Interviewer: Which surface does this 64-residue minibinder cover on its target, a type II toxin-antitoxin system VapC family toxin from an Alphaproteobacteria bacterium?

The target sequence is: MRLLVDTHALLWWLTDNPRLSYAAEAAIADPDNDVFVSACIGYEIAYKQRLGRLPALPESLTRRLEREGIGAMPVSLGHALAAAALPGPHRDPWDRIMMAQALAEHCHVVTVDRVFADYNVPVLW

The starting binder is: SRRARWARWRRYANQGPRLTPEEVEKAEARLDKYREKRQAGTLTPEDQKDYDRTMGRVFAYYRQ

The two are predicted to dock like this:
């Protein structure tokens, strides 16, 4: 499977947080799965750290993702335009970009948030 | 890391028949108890072994 891990699931994986479901933990660990995070959540995390709303990591996000074997998925113009065009009222731009990326790139989104399923995005939790 | 967790859990993944959904629910409840002990600083080396074995069985259940 191709997995696109959302911001909360990624942070819970990186910190061994028990809020990560056992199904999500198993899927992320499985070497038969290709695991990605969106480049847009890199912006979200770094911006929140700059504002003091998230703790700084001991190691840069880029280096940590590389060591974990987690790919960073770039946001294309096609992804952004598709995100804007998604039918439905959900307003969080990061979620909409991830929904569009997951559909275009054939990923399951690793997320506790049920809204992704409302947009016909496969969810793993 | 992904590689380290895979190596640990794969060791136990094929030890016995695949868990049923009911057995997975019970296994996850046992894992929750170990997570509480870890947060409290009371997880023993024997607890850790049983955690890894149990998680290996749960891991095998969730694999495609």
């Amino acid at each position: 499977m191709r997995l696109l891990v959302d911001t909360h699931a990624l942070l819970w994986w990186l910190t061994d947080n028990p809020r990560l479901s056992y199904a999500a933990e198993a899927a992320i660990a499985d070497p038969d799965n290709d695991v990605f995070v969106s480049a847009c959540i890199g912006y979200e995390i770094a911006y929140k750290q700059r504002l003091g709303r998230l703790p700084a990591l001991p190691e840069s996000l880029t280096r940590r993702l590389e060591r974990e074997g987690i790919g960073a998925m770039p946001v294309s113009l096609g992804h952004a335009l598709a995100a804007a065009a998604l039918p439905g009222p959900h307003r969080d731009p990061w979620d909409r970009i991830m929904m569009a990326q997951a559909l275009a790139e054939h990923c399951h989104v690793v997320t506790v948030d049920r809204v992704f399923a409302d947009y016909n995005v496969p969810v793993l939790w | 890391s992904r590689r380290a967790r895979w190596a640990r859990w794969r060791r136990y993944a094929n030890q016995g028949p695949r868990l049923t959904p009911e057995e997975v629910e019970k296994a996850e409840a046992r894992l929750d108890k170990y997570r509480e002990k870890r947060q409290a600083g009371t997880l023993t080396p024997e607890d850790q072994k049983d955690y890894d074995r149990t998680m290996g069985r749960v891991f095998a259940y969730y694999r495609q």

Designer: It covers the target helix running from Tyr22 to Ala29, the loops on either side, and a neighboring patch around Trp13, Val35 and Glu68. Every structure and binding outcome here is a computational prediction, not a measurement.

Interviewer: The starting design is the current lead. Should P45A go into affinity maturation?

Designer: Binder Pro45, in helix 3, has no lasting contact with the target. The substitution is optional, as predicted binding seems unaffected. Alanine makes no steady contact either, and the lead stays.

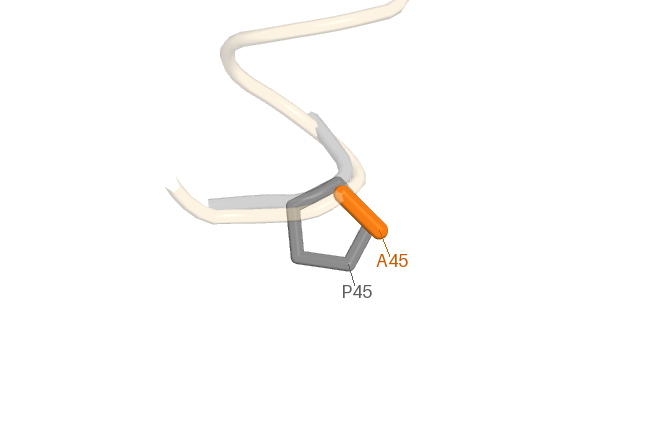
P45A, with no target residue near enough to draw; close-ups show old side chains in gray, new ones in orange and target residues in blue. Throughout, dashed lines are the polar contacts of just the one model drawn; the discussion ignores those that don't recur across predictions.

Interviewer: What is the expected outcome of R2L?

Designer: Binder Arg2, in helix 1, lies against target Trp13, Ile28, Ala29 and Val35, and hydrogen-bonds to the backbone of Ile28, Asp30, Asn33 and Gly69. Binding is likely much impaired. The leucine variant finds no reliable placement, plausibly because its side chain cannot donate those hydrogen bonds.

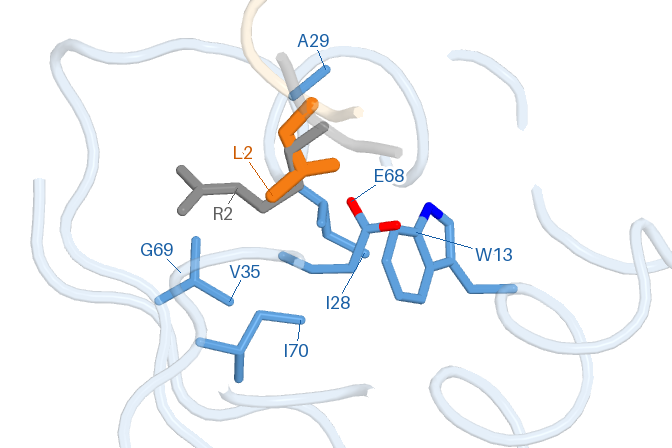
R2L with target Trp13, Ile28, Ala29, Val35 and Glu68 to Ile70.

Interviewer: Rate S1R, W6A and M55L together: helps, hurts or neutral?

Designer: Binder Ser1 grazes target Trp13 and Glu68, Trp6 rests on Pro31, and Met55 in helix 3 meets Tyr22 and Glu25. The set hurts predicted binding greatly. Arg1 reaches target Asp16, Ala6 loses Pro31, and Leu55 keeps only Tyr22. The binder shifts, with Arg5 taking backbone bonds at the site Arg2 occupied. Lost packing may permit that slide, but no substitution is isolated.

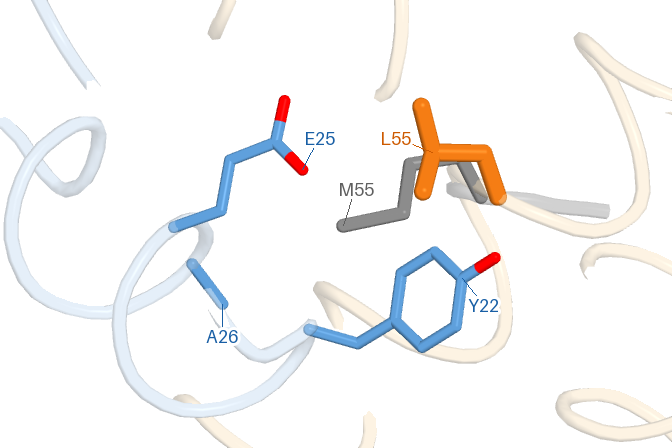
M55L with target Tyr22, Glu25 and Ala26.

Interviewer: Would you take W6F, D32Y and R63Y forward?

Designer: Binder Trp6 covers target Pro31. The binder's Asp32, in helix 2, hydrogen-bonds to target Tyr22, and its Arg63 forms salt bridges with the target's Asp30 and Asp32. No; the set seems to undermine modelled binding severely. No dependable complex emerges. Removing polar partners at both sites could be responsible.

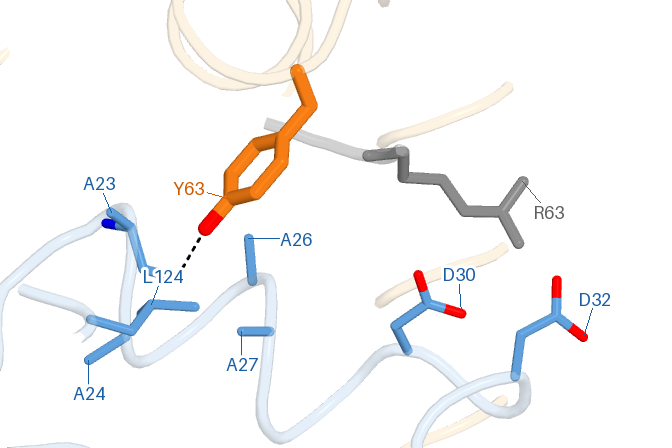
R63Y with nearby target residues including Ala26, Asp30 and Asp32.

Interviewer: How do S1M, W6F and Q39E compare with the current lead?

Designer: Binder Ser1 brushes target Trp13 and Glu68, Trp6 sits on Pro31, and Gln39 in helix 2 just reaches Pro18. Predicted binding is far weaker. The variant has no trustworthy pose, and these modest contacts don't explain why.

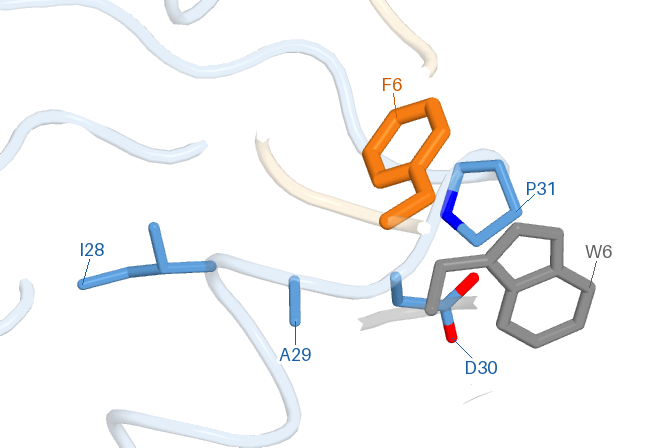
W6F with target Ile28, Ala29, Asp30 and Pro31.

Interviewer: Does combining R35L, Q39M and Y62K help or hurt?

Designer: Binder Arg35, in helix 2, hydrogen-bonds to target Tyr22 and the Pro18 backbone, and pairs with Glu25. Gln39 skims Pro18, while Tyr62 in helix 3 covers Tyr22, Ala23 and Ala26. The combination is predicted to hurt badly. Leu35 and Met39 pack around Pro18, but Lys62 loses steady contact and binder Asp32 loses its bonds to Tyr22. The new nonpolar packing apparently cannot replace the polar network and the aromatic cover.

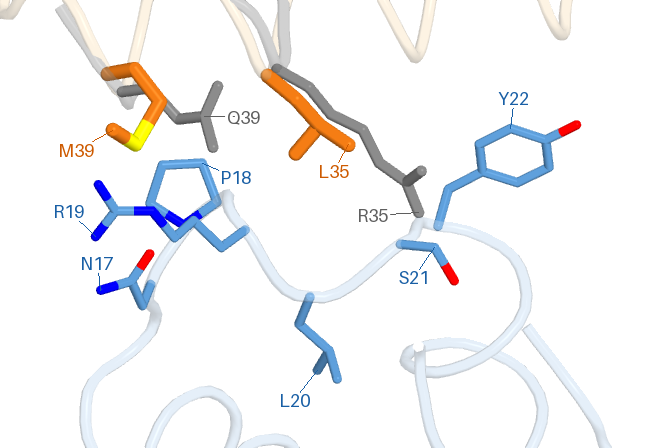
R35L and Q39M with target Asn17 to Tyr22, the old binder overlaid on the new pose.

Interviewer: Should D32R, M55A and F59V go into maturation?

Designer: Binder Asp32 bonds to target Tyr22, Met55 lies against Tyr22 and Glu25, and Phe59 in helix 3 covers Ala26 and Asp30. No; expected binding falls sharply. The binder has no convincing placement, perhaps because two packing side chains shrink while a hydrogen-bonding partner reverses charge.

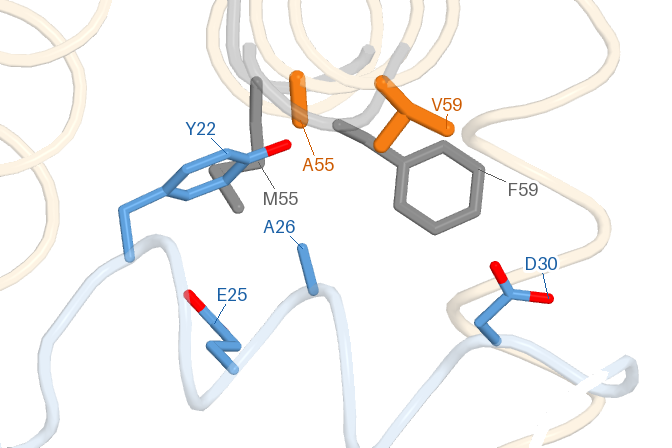
M55A and F59V with target Tyr22, Glu25, Ala26 and Asp30.

Interviewer: What do you expect from W6F, E28K and D50E?

Designer: Binder Trp6 touches target Pro31, Glu28 in helix 2 touches Tyr22, and Asp50 in helix 3 has no steady partner. Binding is likely improved, and all three enter the current lead. Phe6 and Lys28 keep the same partners, Glu50 still has none, and Arg35 gains a bond to the target's Leu20 backbone. Lysine may suit this acidic surface, though credit cannot be assigned. W6F also appears in two much poorer variants, so its companions evidently matter.

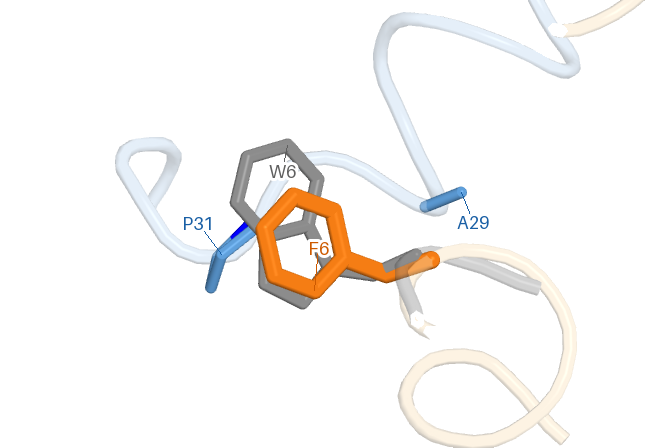
W6F with target Ala29 and Pro31.

Interviewer: How would you rate R63A?

Designer: Binder Arg63, near the chain's end, pairs with the target's Asp30 and Asp32. The substitution hurts predicted binding. Alanine only grazes Asp30 and both salt bridges disappear, suggesting that this acidic loop favors a positive partner.

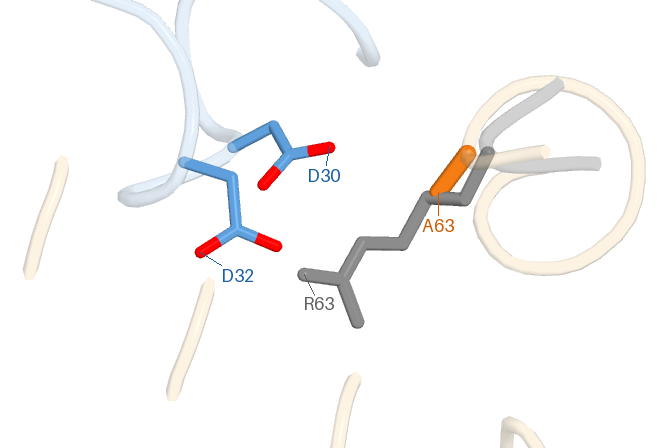
R63A with target Asp30 and Asp32.

Interviewer: Does W9Y belong in the maturation round?

Designer: Binder Trp9, in helix 1, packs against target Glu25 and Ala29. Yes; the substitution seems to boost modelled binding and joins the current lead. Tyrosine keeps that packing and adds a hydrogen bond to Glu25. Its hydroxyl probably accounts for the gain, even though binder Arg2 loses touch with Ala29.

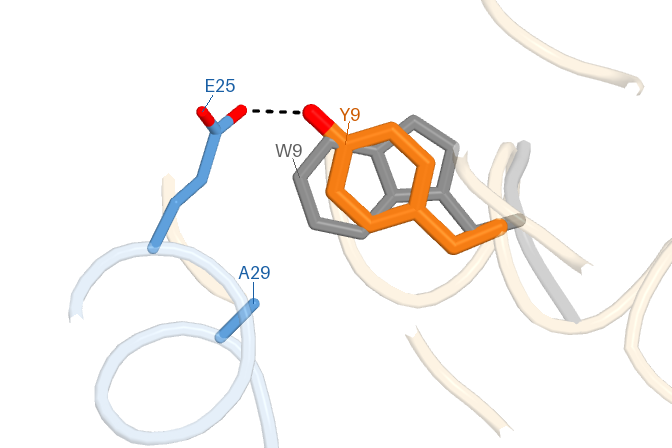
W9Y with target Glu25 and Ala29.

Interviewer: What is the outlook for M55L alone?

Designer: In the current lead, binder Met55 spans target Tyr22, Glu25 and Ala26. Binding is likely much impaired. Leucine retains only Tyr22. Binder Asp32 also loses packing and a backbone bond with that tyrosine, and Arg35 trades its Leu20 bond for one to Tyr22. Methionine's long, unbranched chain probably fits where branched leucine cannot, which may contribute to the earlier M55L combination's result too.

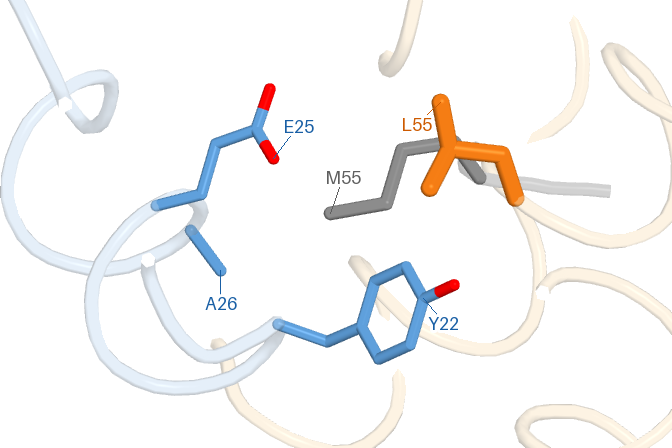
M55L with target Tyr22, Glu25 and Ala26.

Interviewer: Are R5Q, L31D and F59T together helpful, harmful or neutral?

Designer: Binder Arg5, in helix 1, contacts target Trp13 and forms salt bridges with Asp16 and Glu25. Leu31 in helix 2 lies against Tyr22, and Phe59 covers Ala26 and Asp30. They are very harmful in the prediction, leaving no credible pose. Losing a positive charge and two hydrophobic side chains could each contribute.

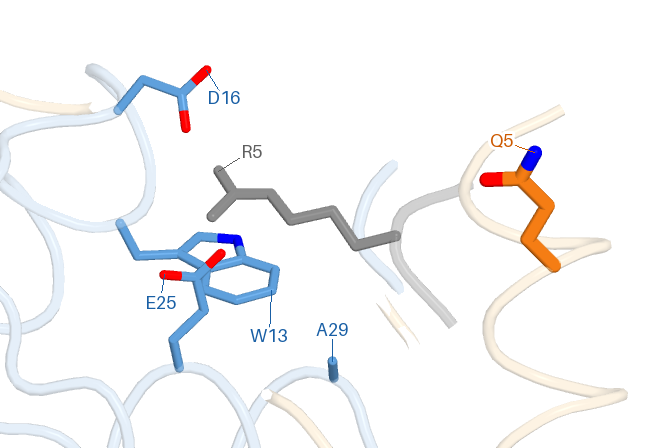
R5Q with target Trp13, Asp16, Glu25 and Ala29, the variant overlaid on the earlier design's pose.

Interviewer: Should F59L go forward by itself?

Designer: Binder Phe59 lies across target Ala26 and Asp30. No; it seems to weaken predicted binding. Leucine keeps only Ala26, and binder Tyr62 loses its packing on Tyr22 and Ala26, outweighing new contacts in helix 1, it appears. The broad ring probably helps seat helix 3.

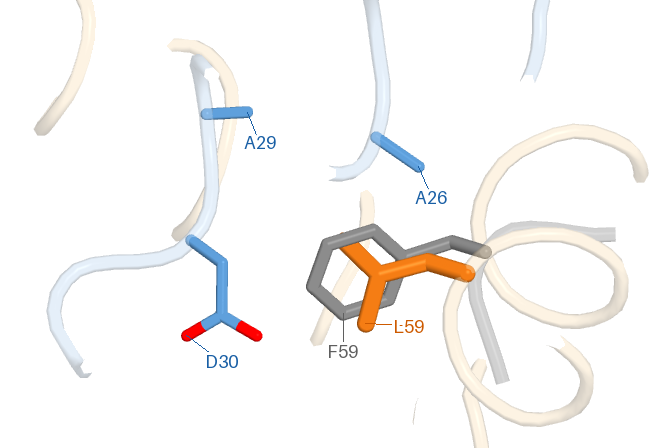
F59L with target Ala26, Ala29 and Asp30.

Interviewer: Where do F6V, Q39W and F59I stand against the current lead?

Designer: Binder Phe6 rests on target Pro31, Gln39 on Pro18, and Phe59 on Ala26 and Asp30. Binding is likely impaired. Val6 adds Ala29, and Trp39 spreads over Asp16, Asn17 and Pro18. However, Ile59 misses Asp30, and binder Arg2 loses its Gly69 bond and Ile28 packing. Extra contact at the rim seems not to compensate, though the substitutions cannot be separated.

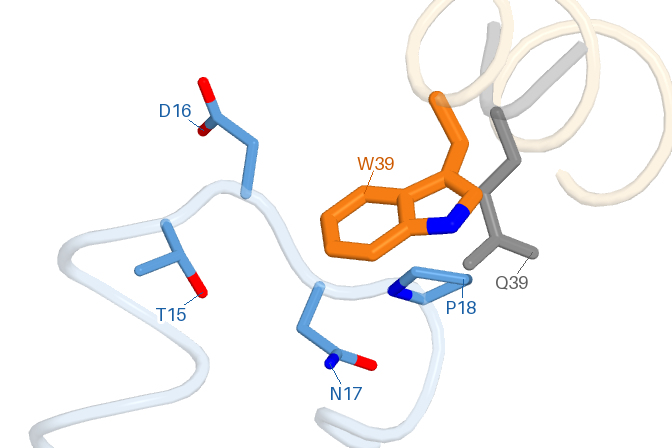
Q39W with target Thr15, Asp16, Asn17 and Pro18.

Interviewer: What is your rating for R2K?

Designer: Binder Arg2 still nestles by target Trp13, Ile28 and Val35, bonding to the surrounding backbone. The substitution greatly hurts expected binding. Lysine moves to target Pro31 and Asp34, while binder Arg5 abandons its salt bridges and turns toward Ile28. Since leucine also fares poorly, the site appears to need arginine's flat guanidinium group and its spread of hydrogen-bond donors, beyond charge or bulk alone.

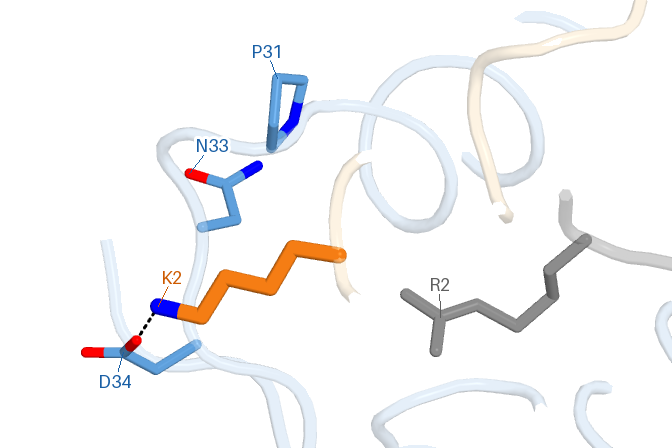
R2K with target Pro31, Asn33 and Asp34, the old binder overlaid on the new pose.

Interviewer: Would you send T54I into maturation?

Designer: Binder Thr54, in helix 3, makes no persistent target contact. Yes; predicted binding improves, and this becomes the current lead. Isoleucine makes none either, but Phe59 gains target Ala29 and Arg2 gains packing on Glu68. It may steady the binder's helices, though the contacts don't establish a cause.

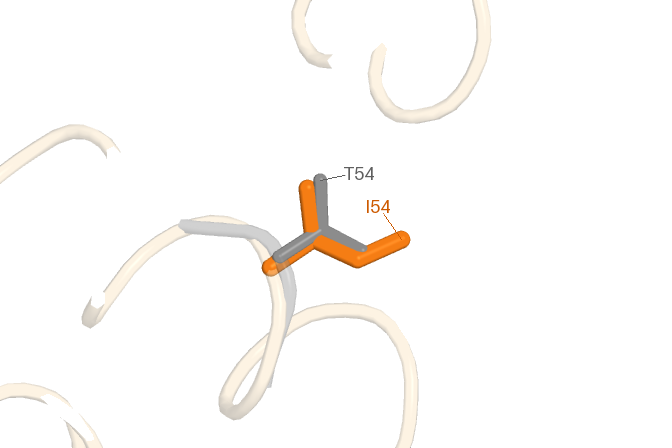
T54I, with no target residue near enough to draw.

Interviewer: What outcome do you expect for S1D?

Designer: Binder Ser1 lightly touches target Trp13, Arg67 and Glu68. Binding is likely comparable, so the lead stays. Aspartate forms a salt bridge with Arg67 and a backbone hydrogen bond to Glu68, but such bonds may be worth little at an exposed chain end.

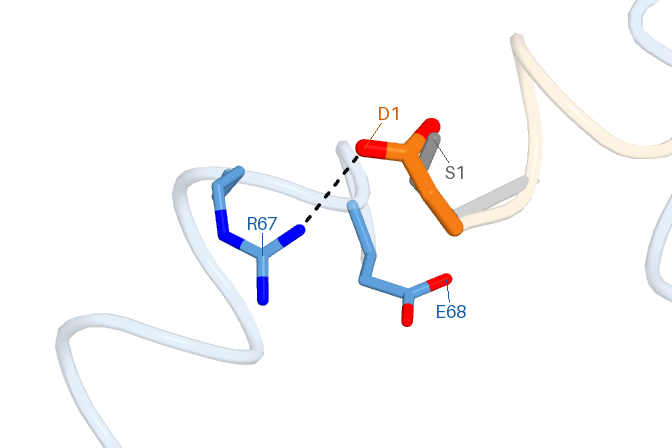
S1D with target Arg67 and Glu68.

Interviewer: Which design is best overall?

Designer: The one carrying W6F, W9Y, E28K, D50E and T54I. Its modelled interface is confident, and it is predicted to bind far better than the start.

Its sequence is: SRRARFARYRRYANQGPRLTPEEVEKAKARLDKYREKRQAGTLTPEDQKEYDRIMGRVFAYYRQ

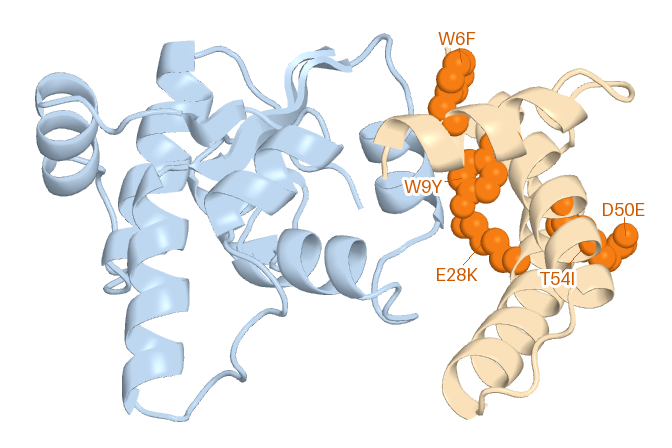
The final complex, target pale blue and binder pale orange, with side chains that differ from the start as orange spheres.

Interviewer: What does this target want from a binder?

Designer: The predictions favor arginine at binder position 2, bonding to the target backbone, and a positive charge at 63, facing the target's Asp30 and Asp32. Along the target helix they favor tyrosine at 9 for Glu25, flexible methionine at 55 and an aromatic ring at 59. Isoleucine at 54 appears to help indirectly.

With evidence only from combined substitutions, they also favor keeping binder Arg5 and Arg35 near target Glu25, Phe6 on Pro31, and Lys28, Leu31, Asp32 and Tyr62 around Tyr22. They argue against lysine or leucine at 2, leucine at 55 or 59, removing the charge at 63, and giving up central contacts for extra ones at the rim.